Side-chain swaps in an antibody Fv modelled against a HicA family toxin

An arginine set among acidic side chains, on a helix near the target's C-terminus, is the most distinctive residue of this site. The target is a HicA family addiction module toxin from the Terrabacteria group, and the binder is an antibody Fv. All structures and binding effects here are computed, not measured, and may be mistaken.

Target sequence: MAQRPKRATGRQLVRALERLGWRVDRTKGSHHIMRHPEFRRTTLSIPVHGNQALPIGTLMNILKDAQVDVERFNELV

Starting Fv: VH: EVQLVESGGGLVQPGGSLRLSCAASGFYFQFYDMVWVRQAPGKGLEWVAFIRGYDGSTYYADTMKGRFTISRDNSKNTLYLQMNSLRAEDTAVYYCTRLNFFNLGLDVWGQGTLVTVSS VL: DIQMTQSPSSLSASVGDRVTITCSASSSINRVYWYQQKPGKSPKPWIYRTSNLESGVPSRFSGSGSGTDFTLTISSLQPEDFATYYCQHYYKGRVTFGQGTKVEIK

Co-folded model of the target and the binder:
């Protein structure tokens, strides 16, 4: 059975990505814009709305863009 | 160029100790989980230990019975394996390997360093 | 921990043969990884997440499986494919290898 991502807020996703070396470059409205020193051509946009969990589709799209394995994400949350 | 280079192997008597090193280059070592894997002569691959990049947490194969300690020094881009109370069955080539950042496979392997435990 | 059992332990085959190697897990798992190793050399990543070929791996190789049973298949064996193949499982910091399958020339 394919593993699904744990539910997470935008802040939890930002923290998980920071553990992988992504850093918040700037904010644009409610979005945290993140970059990685090793993967310089990829920019991530993470919506952060207090304690509100990300919609599952939004979470999956961000993990896809970051190329983060779902199993890896679940280890970091 | 991504490289892992093991060192510190050699001949040691039973009951002895040895510390292996693995020098990493060509990537941001601190972000990667790292693994020791060994292979006895003519035998298969056997996992030894794992250390996580972001928090340094460690996991060991049950067969190591608390005799081995994995550690890392991110400022030196170096992975270590401290081996104590060595036995003949610990004779093997020891490989340093890296967990791939994206797909979680063991994507880069060093050339290995031979540890021989013999009287 | 999950046990990984490969079958067969060794096989002899001729150039051009179809070869299938199996890897059975002691309980259901999501994916396996495969490595090729030649004598005196370090293992090479070969297949990741069950079915994805590593860069440079010839298309005659394929991987498949789910649950407890996984396979590596070589559709038409070539001289350079004679090696030992290992399956491997990763989960939450723990790693397990199969015992290996040696593919030899007949």
């Amino acid at each position: 059975m394919a593993q699904r991502p744990k539910r997470a807020t935008g802040r939890q996703l930002v923290r998980a990505l920071e553990r992988l070396g992504w850093r918040v470059d700037r904010t644009k409205g409610s979005h945290h814009i993140m970059r990685h020193p090793e993967f310089r051509r990829t920019t991530l946009s993470i919506p952060v709305h207090g304690n509100q969990a990300l919609p599952i589709g939004t979470l999956m799209n961000i993990l896809k863009d970051a190329q983060v394995d779902v199993e890896r994400f679940n280890e970091l949350v | 160029e991504v490289q892992l280079v093991e060192s510190g192997g050699g001949l040691v008597q039973p009951g002895g100790s040895l510390r292996l090193s693995c020098a990493a280059s060509g990537f941001y070592f601190q972000f990667y989980d790292m693994v020791w894997v060994r292979q006895a002569p003519g035998k298969g691959l056997e996992w030894v230990a794992f250390i996580r990049g972001y928090d340094g947490s460690t996991y060991y194969a049950d067969t190591m019975k608390g005799r081995f300690t994995i550690s890392r020094d991110n400022s030196k881009n170096t992975l270590y394996l401290q081996m104590n109370s060595l036995r003949a069955e610990d004779t093997a080539v020891y490989y340093c390997t890296r967990l791939n950042f994206f797909n979680l496979g063991l994507d880069v392997w060093g050339q290995g360093t031979l540890v021989t435990v013999s009287s | 921990d999950i046990q990984m059992t490969q079958s067969p332990s060794s096989l002899s085959a001729s150039v051009g043969d179809r070869v299938t190697i199996t890897c059975s897990a002691s309980s259901s798992i999501n994916r396996v990884y495969w490595y090729q190793q030649k004598p005196g050399k370090s293992p090479k990543p070969w297949i990741y997440r069950t079915s994805n070929l590593e860069s440079g791996v010839p298309s005659r190789f394929s991987g498949s499986g789910s649950g407890t049973d996984f396979t590596l298949t070589i559709s038409s064996l070539q001289p350079e494919d004679f090696a030992t193949y290992y399956c491997q499982h990763y989960y939450k910091g723990r790693v397990t290898f199969g015992q290996g399958t040696k593919v030899e020339i007949k």

Numbering is sequential along each chain. Residues labelled heavy or light, and all swaps, belong to the binder; other residues are the target's. The arginine is Arg72, and its acidic neighbours are Asp69, Glu71 and Glu75. Each variant is compared with the parent, the best design up to that point.

The first variant is heavy Y32D + L104G. Heavy Tyr32, in CDR-H1, hydrogen bonds to Glu38 and rests against it, while heavy Leu104, in CDR-H3, lies on Asp69 and Arg72. The variant ranks lower. The aspartate sets a negative charge beside Glu38, the glycine makes no lasting contact, and heavy Phe31 leaves His36 and Pro37. Repulsion and lost packing are both plausible causes.

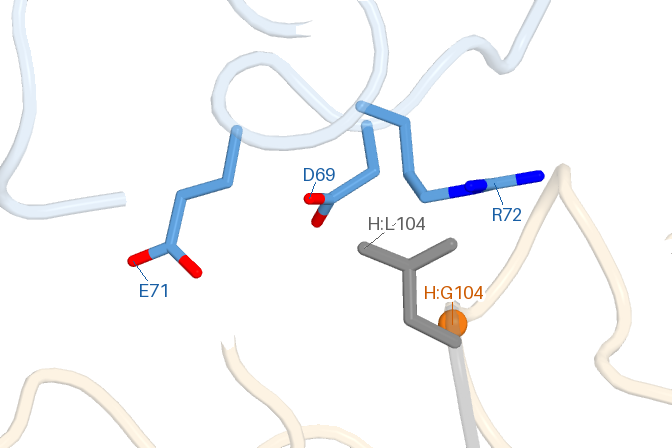
Heavy L104G near Asp69, Glu71 and Arg72, with the old side chain gray, the new one orange and target residues blue. The close-ups each come from a single predicted structure, whose polar contacts are dashed; the text follows the consensus of the predictions, so the two can differ.

In heavy Q30E + Y54F, the original glutamine has no steady contact, and the CDR-H2 tyrosine lies against Arg19 and Leu76. Predicted affinity is lower. The glutamate stays clear of the target and the phenylalanine keeps the tyrosine's partners, so the contacts leave the decline unexplained.

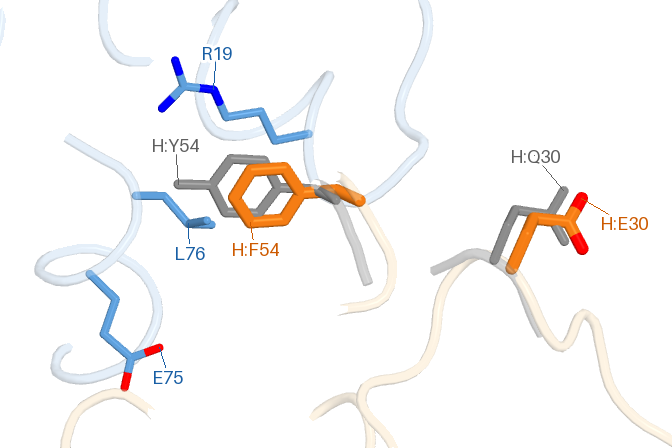
Heavy Q30E + Y54F, with Arg19, Glu75 and Leu76.

Heavy R52F + L104P replaces a CDR-H2 arginine, salt-bridged to Glu75 but close to the like charge of Arg72, and the leucine on Asp69 and Arg72. Computed binding goes down sharply. Both new residues only graze the target, and light Lys92 loses its backbone hydrogen bond to Glu75. Any relief from repulsion seems outweighed by the lost contacts, and proline may also distort CDR-H3.

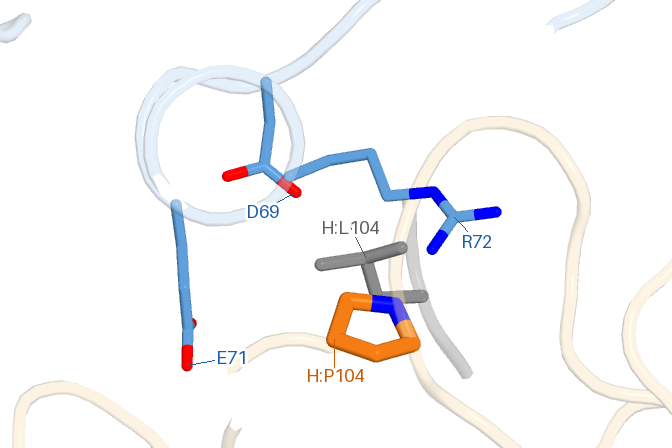
Heavy L104P beside Asp69, Glu71 and Arg72.

Light N30V + R31Y alters CDR-L1, where the asparagine brushes Met1 and Gln3 and the arginine forms salt bridges with Asp69 and Glu71. The calculation disfavors the pair. Valine just reaches Glu71, tyrosine just reaches Asp69, and light-chain contacts with Glu75 thin out. Removing a positive charge from this acidic patch is a likely cost.

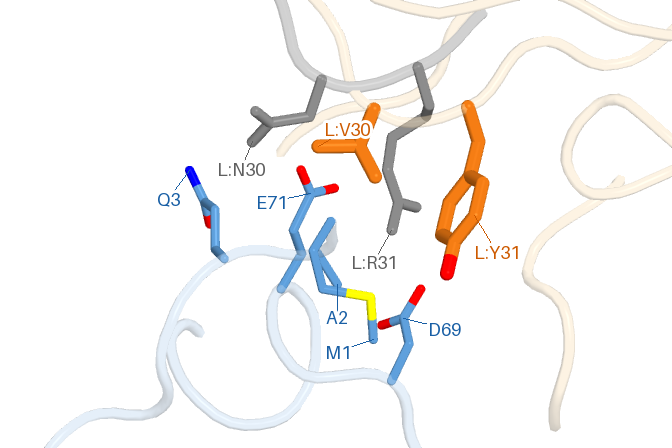
Light N30V + R31Y, with Met1, Gln3, Asp69 and Glu71.

Heavy Y54N changes only the tyrosine against Arg19 and Leu76. It ranks far worse. Asparagine still meets Arg19 but no longer Leu76, which suggests that a large ring is needed to span the arginine's aliphatic stem and the leucine.

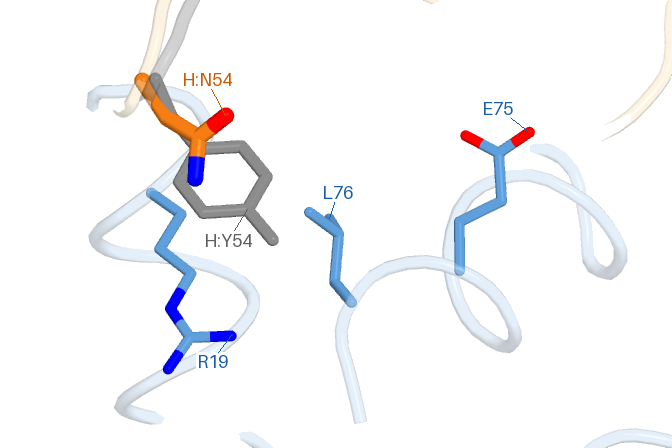
Heavy Y54N near Arg19, Glu75 and Leu76.

Next is heavy D33E + F102Y. The CDR-H1 aspartate pairs with Arg72, and the CDR-H3 phenylalanine sits against Phe39 and Gln67. Predicted affinity falls. Yet glutamate keeps the salt bridge, and tyrosine keeps the packing while adding Ala66 and a backbone-to-backbone hydrogen bond with Asp69. The contacts offer no explanation, though the larger side chains may fit less comfortably.

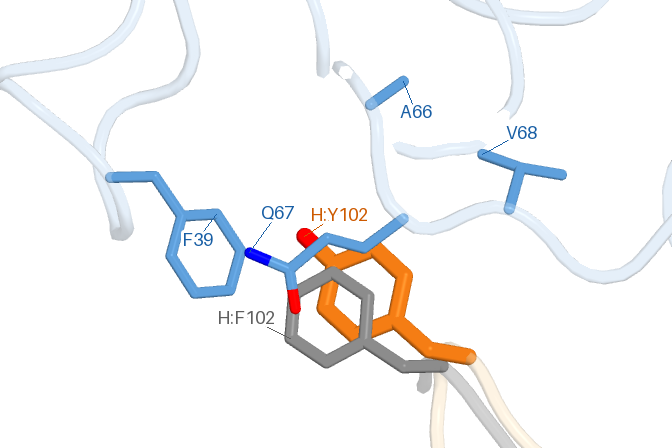
Heavy F102Y with Phe39, Ala66, Gln67 and Val68.

Heavy F31L + light Y90F changes a ring lying on Gly21, His36 and Pro37, and a CDR-L3 tyrosine that touches and hydrogen bonds to Glu75. This variant ranks lower. Leucine makes only glancing contacts, the new phenylalanine disengages, and heavy Tyr32 loses Glu38. New hydrogen bonds to Arg72 and Glu71 elsewhere apparently cannot make up for the missing ring and hydroxyl.

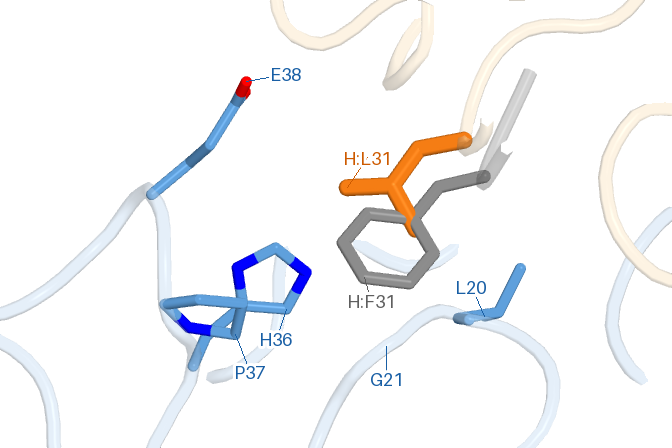
Heavy F31L among Leu20, Gly21, His36, Pro37 and Glu38.

Heavy D33Y + F102Q returns to the aspartate paired with Arg72 and the ring against Phe39 and Gln67. It is strongly disfavored by the calculation. Glutamine keeps that packing and adds hydrogen bonds, but tyrosine merely leans on Arg72. Heavy Arg52 loses its salt bridge to Glu75, and heavy Phe31 leaves His36 and Pro37. Leaving Arg72 without a countercharge may explain why this drop exceeds that of the D33E variant.

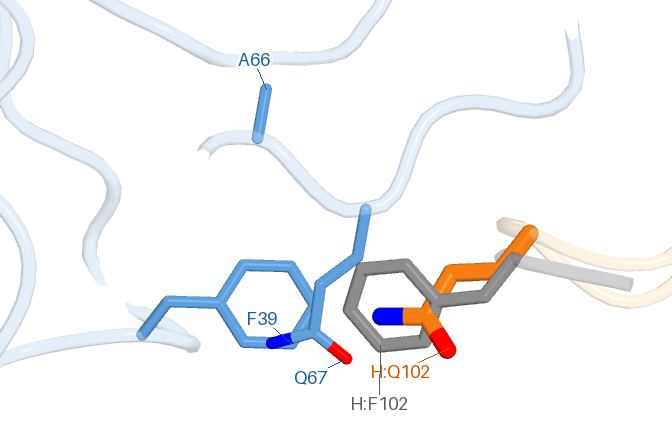
Heavy F102Q beside Phe39, Ala66 and Gln67.

Heavy Y32F + light N30Y swaps the tyrosine bonded to Glu38 and the asparagine that skims Met1 and Gln3. Computed binding goes down. Phenylalanine still rests on Glu38 but cannot hydrogen bond to it, the new tyrosine meets Gln3, and light Lys92 now lies near the like charge of Lys6. The missing hydroxyl may contribute, since both replacements of heavy Tyr32 give up that bond.

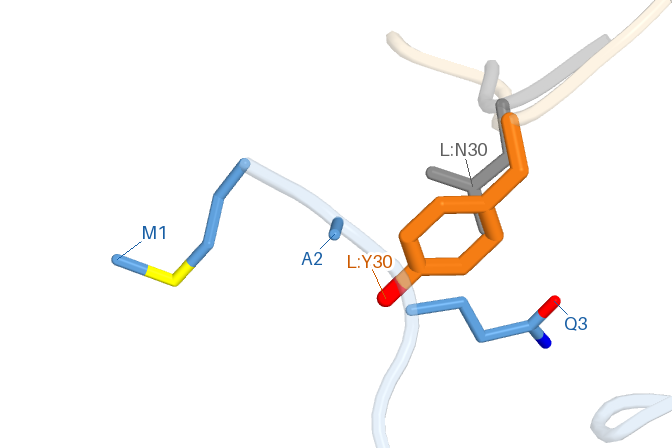
Light N30Y near Met1, Ala2 and Gln3.

Heavy L99I + F101N lies within CDR-H3, where the leucine has no steady target contact and the phenylalanine sits against Leu20 and Phe39. The variant ranks higher and becomes the parent. Isoleucine stays off the target, while asparagine hydrogen bonds to Arg72 and pairs its backbone with that of Asp69. These polar bonds may outweigh the lost packing, which includes that of heavy Phe102 on Phe39, although neither swap is tested alone.

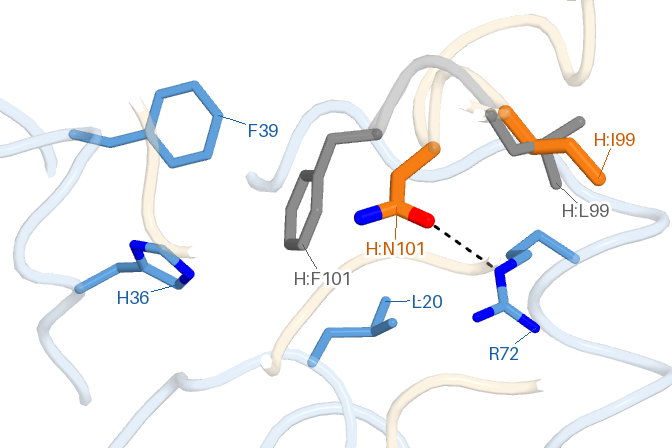
Heavy L99I + F101N, with Leu20, His36, Phe39 and Arg72.

Heavy Y28D + N101Y replaces that asparagine, with its bonds to Asp69 and Arg72, and a CDR-H1 tyrosine that covers Pro37 and Glu38 and makes a backbone hydrogen bond to the latter. Predicted affinity is much lower. Aspartate retains only the backbone bond. The new tyrosine meets Leu20 and Phe39 and hydrogen bonds to Trp22, but the asparagine's bonds vanish, as does the backbone bond from heavy Phe102 to Asp69. A ring here seems to hinder that backbone pairing, though uncovering Pro37 may also be costly.

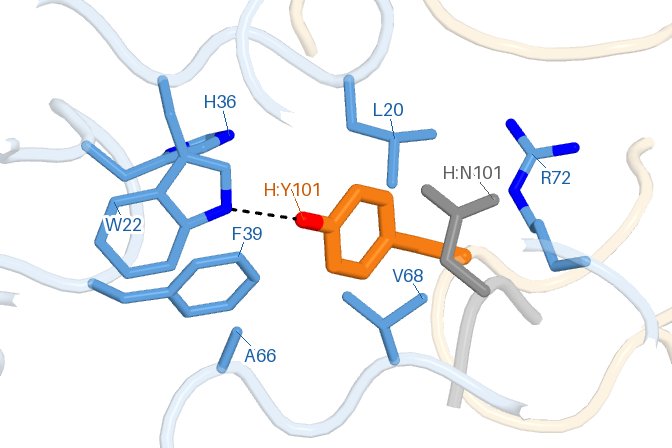
Heavy N101Y with Leu20, Trp22, Phe39 and Arg72.

Heavy G105Q adds a side chain at a CDR-H3 position with no lasting target contact. Computed binding goes up, and the swap is carried forward. Glutamine does not engage the target either; elsewhere, heavy Phe31 regains Pro37 and light Asn30 loses a hydrogen bond to Gln3. The benefit is presumably indirect, perhaps from restraining a flexible loop.

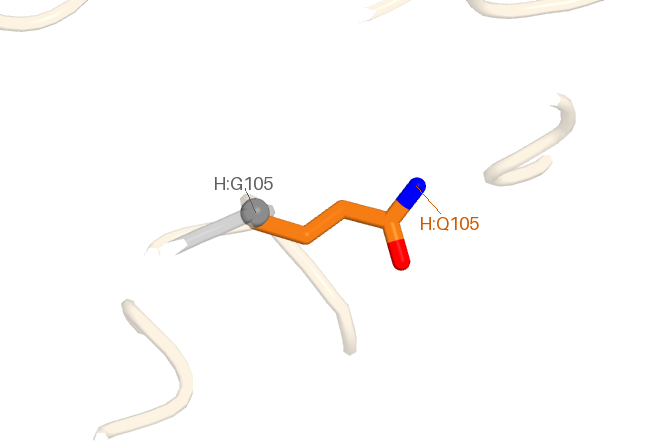
Heavy G105Q, with no target residue close enough to draw.

Heavy Y54F + L104I changes the tyrosine on Arg19 and Leu76 and the leucine, which now spans Asp69, Glu71 and Arg72. The pair ranks worse. Both replacements keep the same partners, but heavy Asn101 loses its backbone bond to Asp69 and light Asn30 its bond to Glu71. Isoleucine's branch near the backbone may shift the loop. Y54F has also appeared in an earlier lower-ranked pair, so the hydroxyl may matter too.

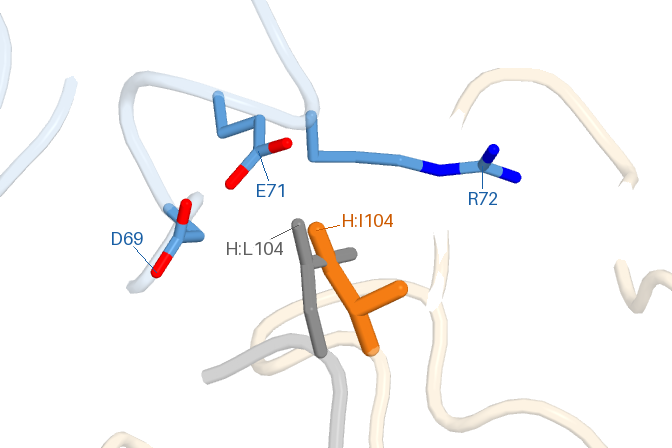
Heavy L104I against Asp69, Glu71 and Arg72.

Heavy R52S + light N30R exchanges the arginine paired with Glu75 and an asparagine that now touches Met1 and hydrogen bonds to Gln3 and Glu71. It ranks far lower. Serine makes no steady contact, and the new arginine only rests on Gln3. Both variants lacking heavy Arg52 fall steeply, which suggests that it is useful despite neighbouring Arg72, though each carries a second swap.

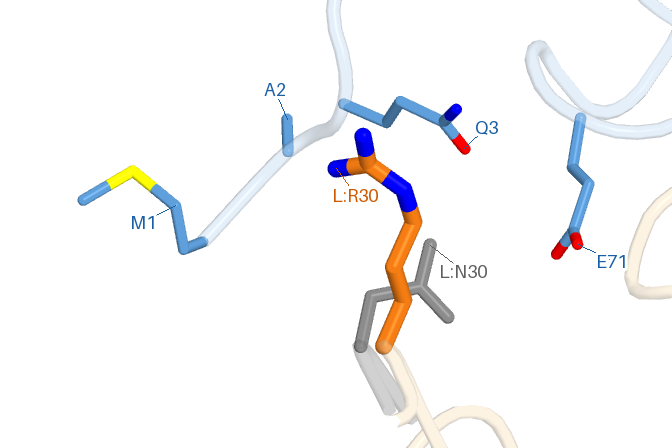
Light N30R near Met1, Gln3 and Glu71.

In heavy Y54K + light R49G, the outgoing residues are the tyrosine on Arg19 and Leu76 and a CDR-L2 arginine salt-bridged to Asp69. Predicted affinity drops steeply. Lysine, like asparagine before it, keeps Arg19 but misses Leu76, and glycine leaves the interface. Uncovering the leucine and losing the salt bridge could both contribute.

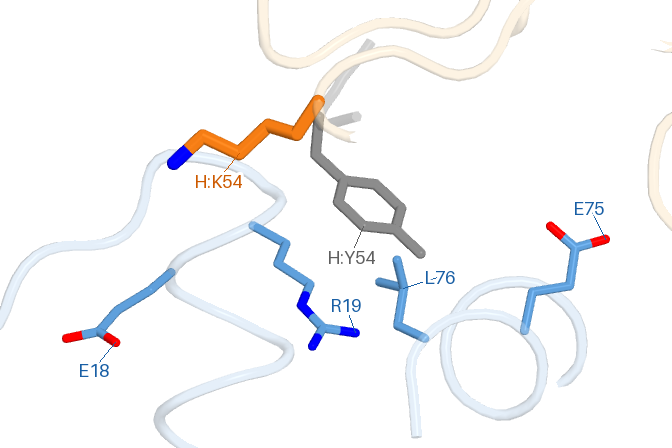
Heavy Y54K with Glu18, Arg19, Glu75 and Leu76.

Heavy Y28F + light K92R concerns the tyrosine over Pro37 and Glu38 and the CDR-L3 lysine with a backbone hydrogen bond to Glu75. The ranking is essentially unchanged, and the parent stays. Phenylalanine reproduces the tyrosine's contacts, so the ring seems to matter more than the hydroxyl. Arginine touches Glu75 and bonds to the backbone of Asn74 but approaches Lys6, effects that may cancel.

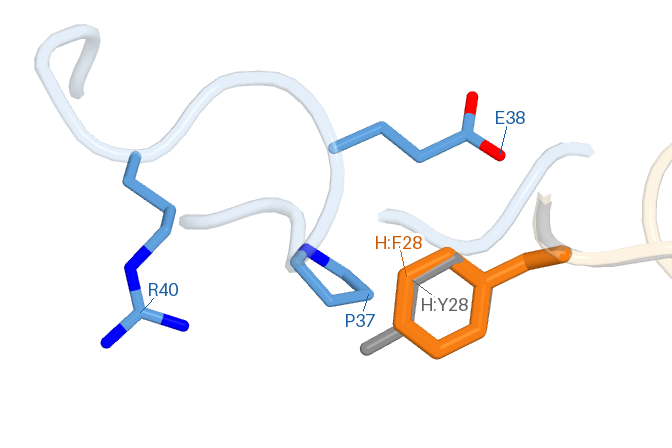
Heavy Y28F beside Pro37, Glu38 and Arg40.

Heavy N100G + light N52S replaces asparagines in CDR-H3 and CDR-L2, neither in steady contact with the target. The calculation favors this variant, and it is kept. The new residues also stay clear, but heavy Asn101 gains packing against Leu20, while light Asn30 loses its bond to Glu71. Glycine may let its neighbour settle closer, although the light-chain swap could share the credit.

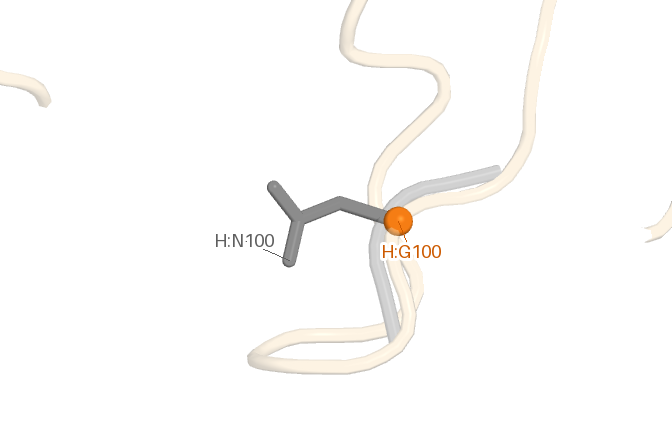
Heavy N100G, with no target residue near enough to show.

The best design overall carries heavy L99I + N100G + F101N + G105Q and light N52S. It ranks far higher than the starting Fv, and its interface is predicted with confidence.

Final Fv: VH: EVQLVESGGGLVQPGGSLRLSCAASGFYFQFYDMVWVRQAPGKGLEWVAFIRGYDGSTYYADTMKGRFTISRDNSKNTLYLQMNSLRAEDTAVYYCTRIGNFNLQLDVWGQGTLVTVSS VL: DIQMTQSPSSLSASVGDRVTITCSASSSINRVYWYQQKPGKSPKPWIYRTSSLESGVPSRFSGSGSGTDFTLTISSLQPEDFATYYCQHYYKGRVTFGQGTKVEIK

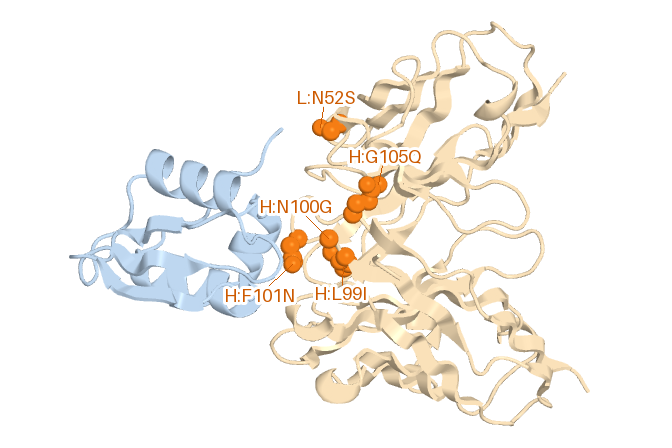
The whole final complex, with the target pale blue, the binder pale orange and side chains that differ from the start as orange spheres.

Because most swaps come in pairs, preferences at single positions are largely inferred. Around Arg72, the predictions favor a short acid at heavy 33, asparagine at heavy 101 and leucine at heavy 104, with the backbone of heavy 101 and 102 bonded to Asp69. Asp69 and Glu71 are served by arginines at light 31 and 49, and Glu75 by the hydroxyl of light Tyr90. Heavy Arg52 also seems worth keeping, although its salt bridge to Glu75 is absent from the final model.

Elsewhere the predictions favor rings: tyrosine at heavy 54 across Arg19 and Leu76, phenylalanine at heavy 31 by His36 and Pro37, either ring at heavy 28, tyrosine at heavy 32 for Glu38, and phenylalanine at heavy 102 against Gln67. They disfavor shrinking these side chains, breaking the salt bridges, placing an acid beside Glu38 or putting a ring back at heavy 101. Every favored variant alters a CDR-H3 residue that makes no steady target contact, so the loop's shape deserves attention alongside its contacts.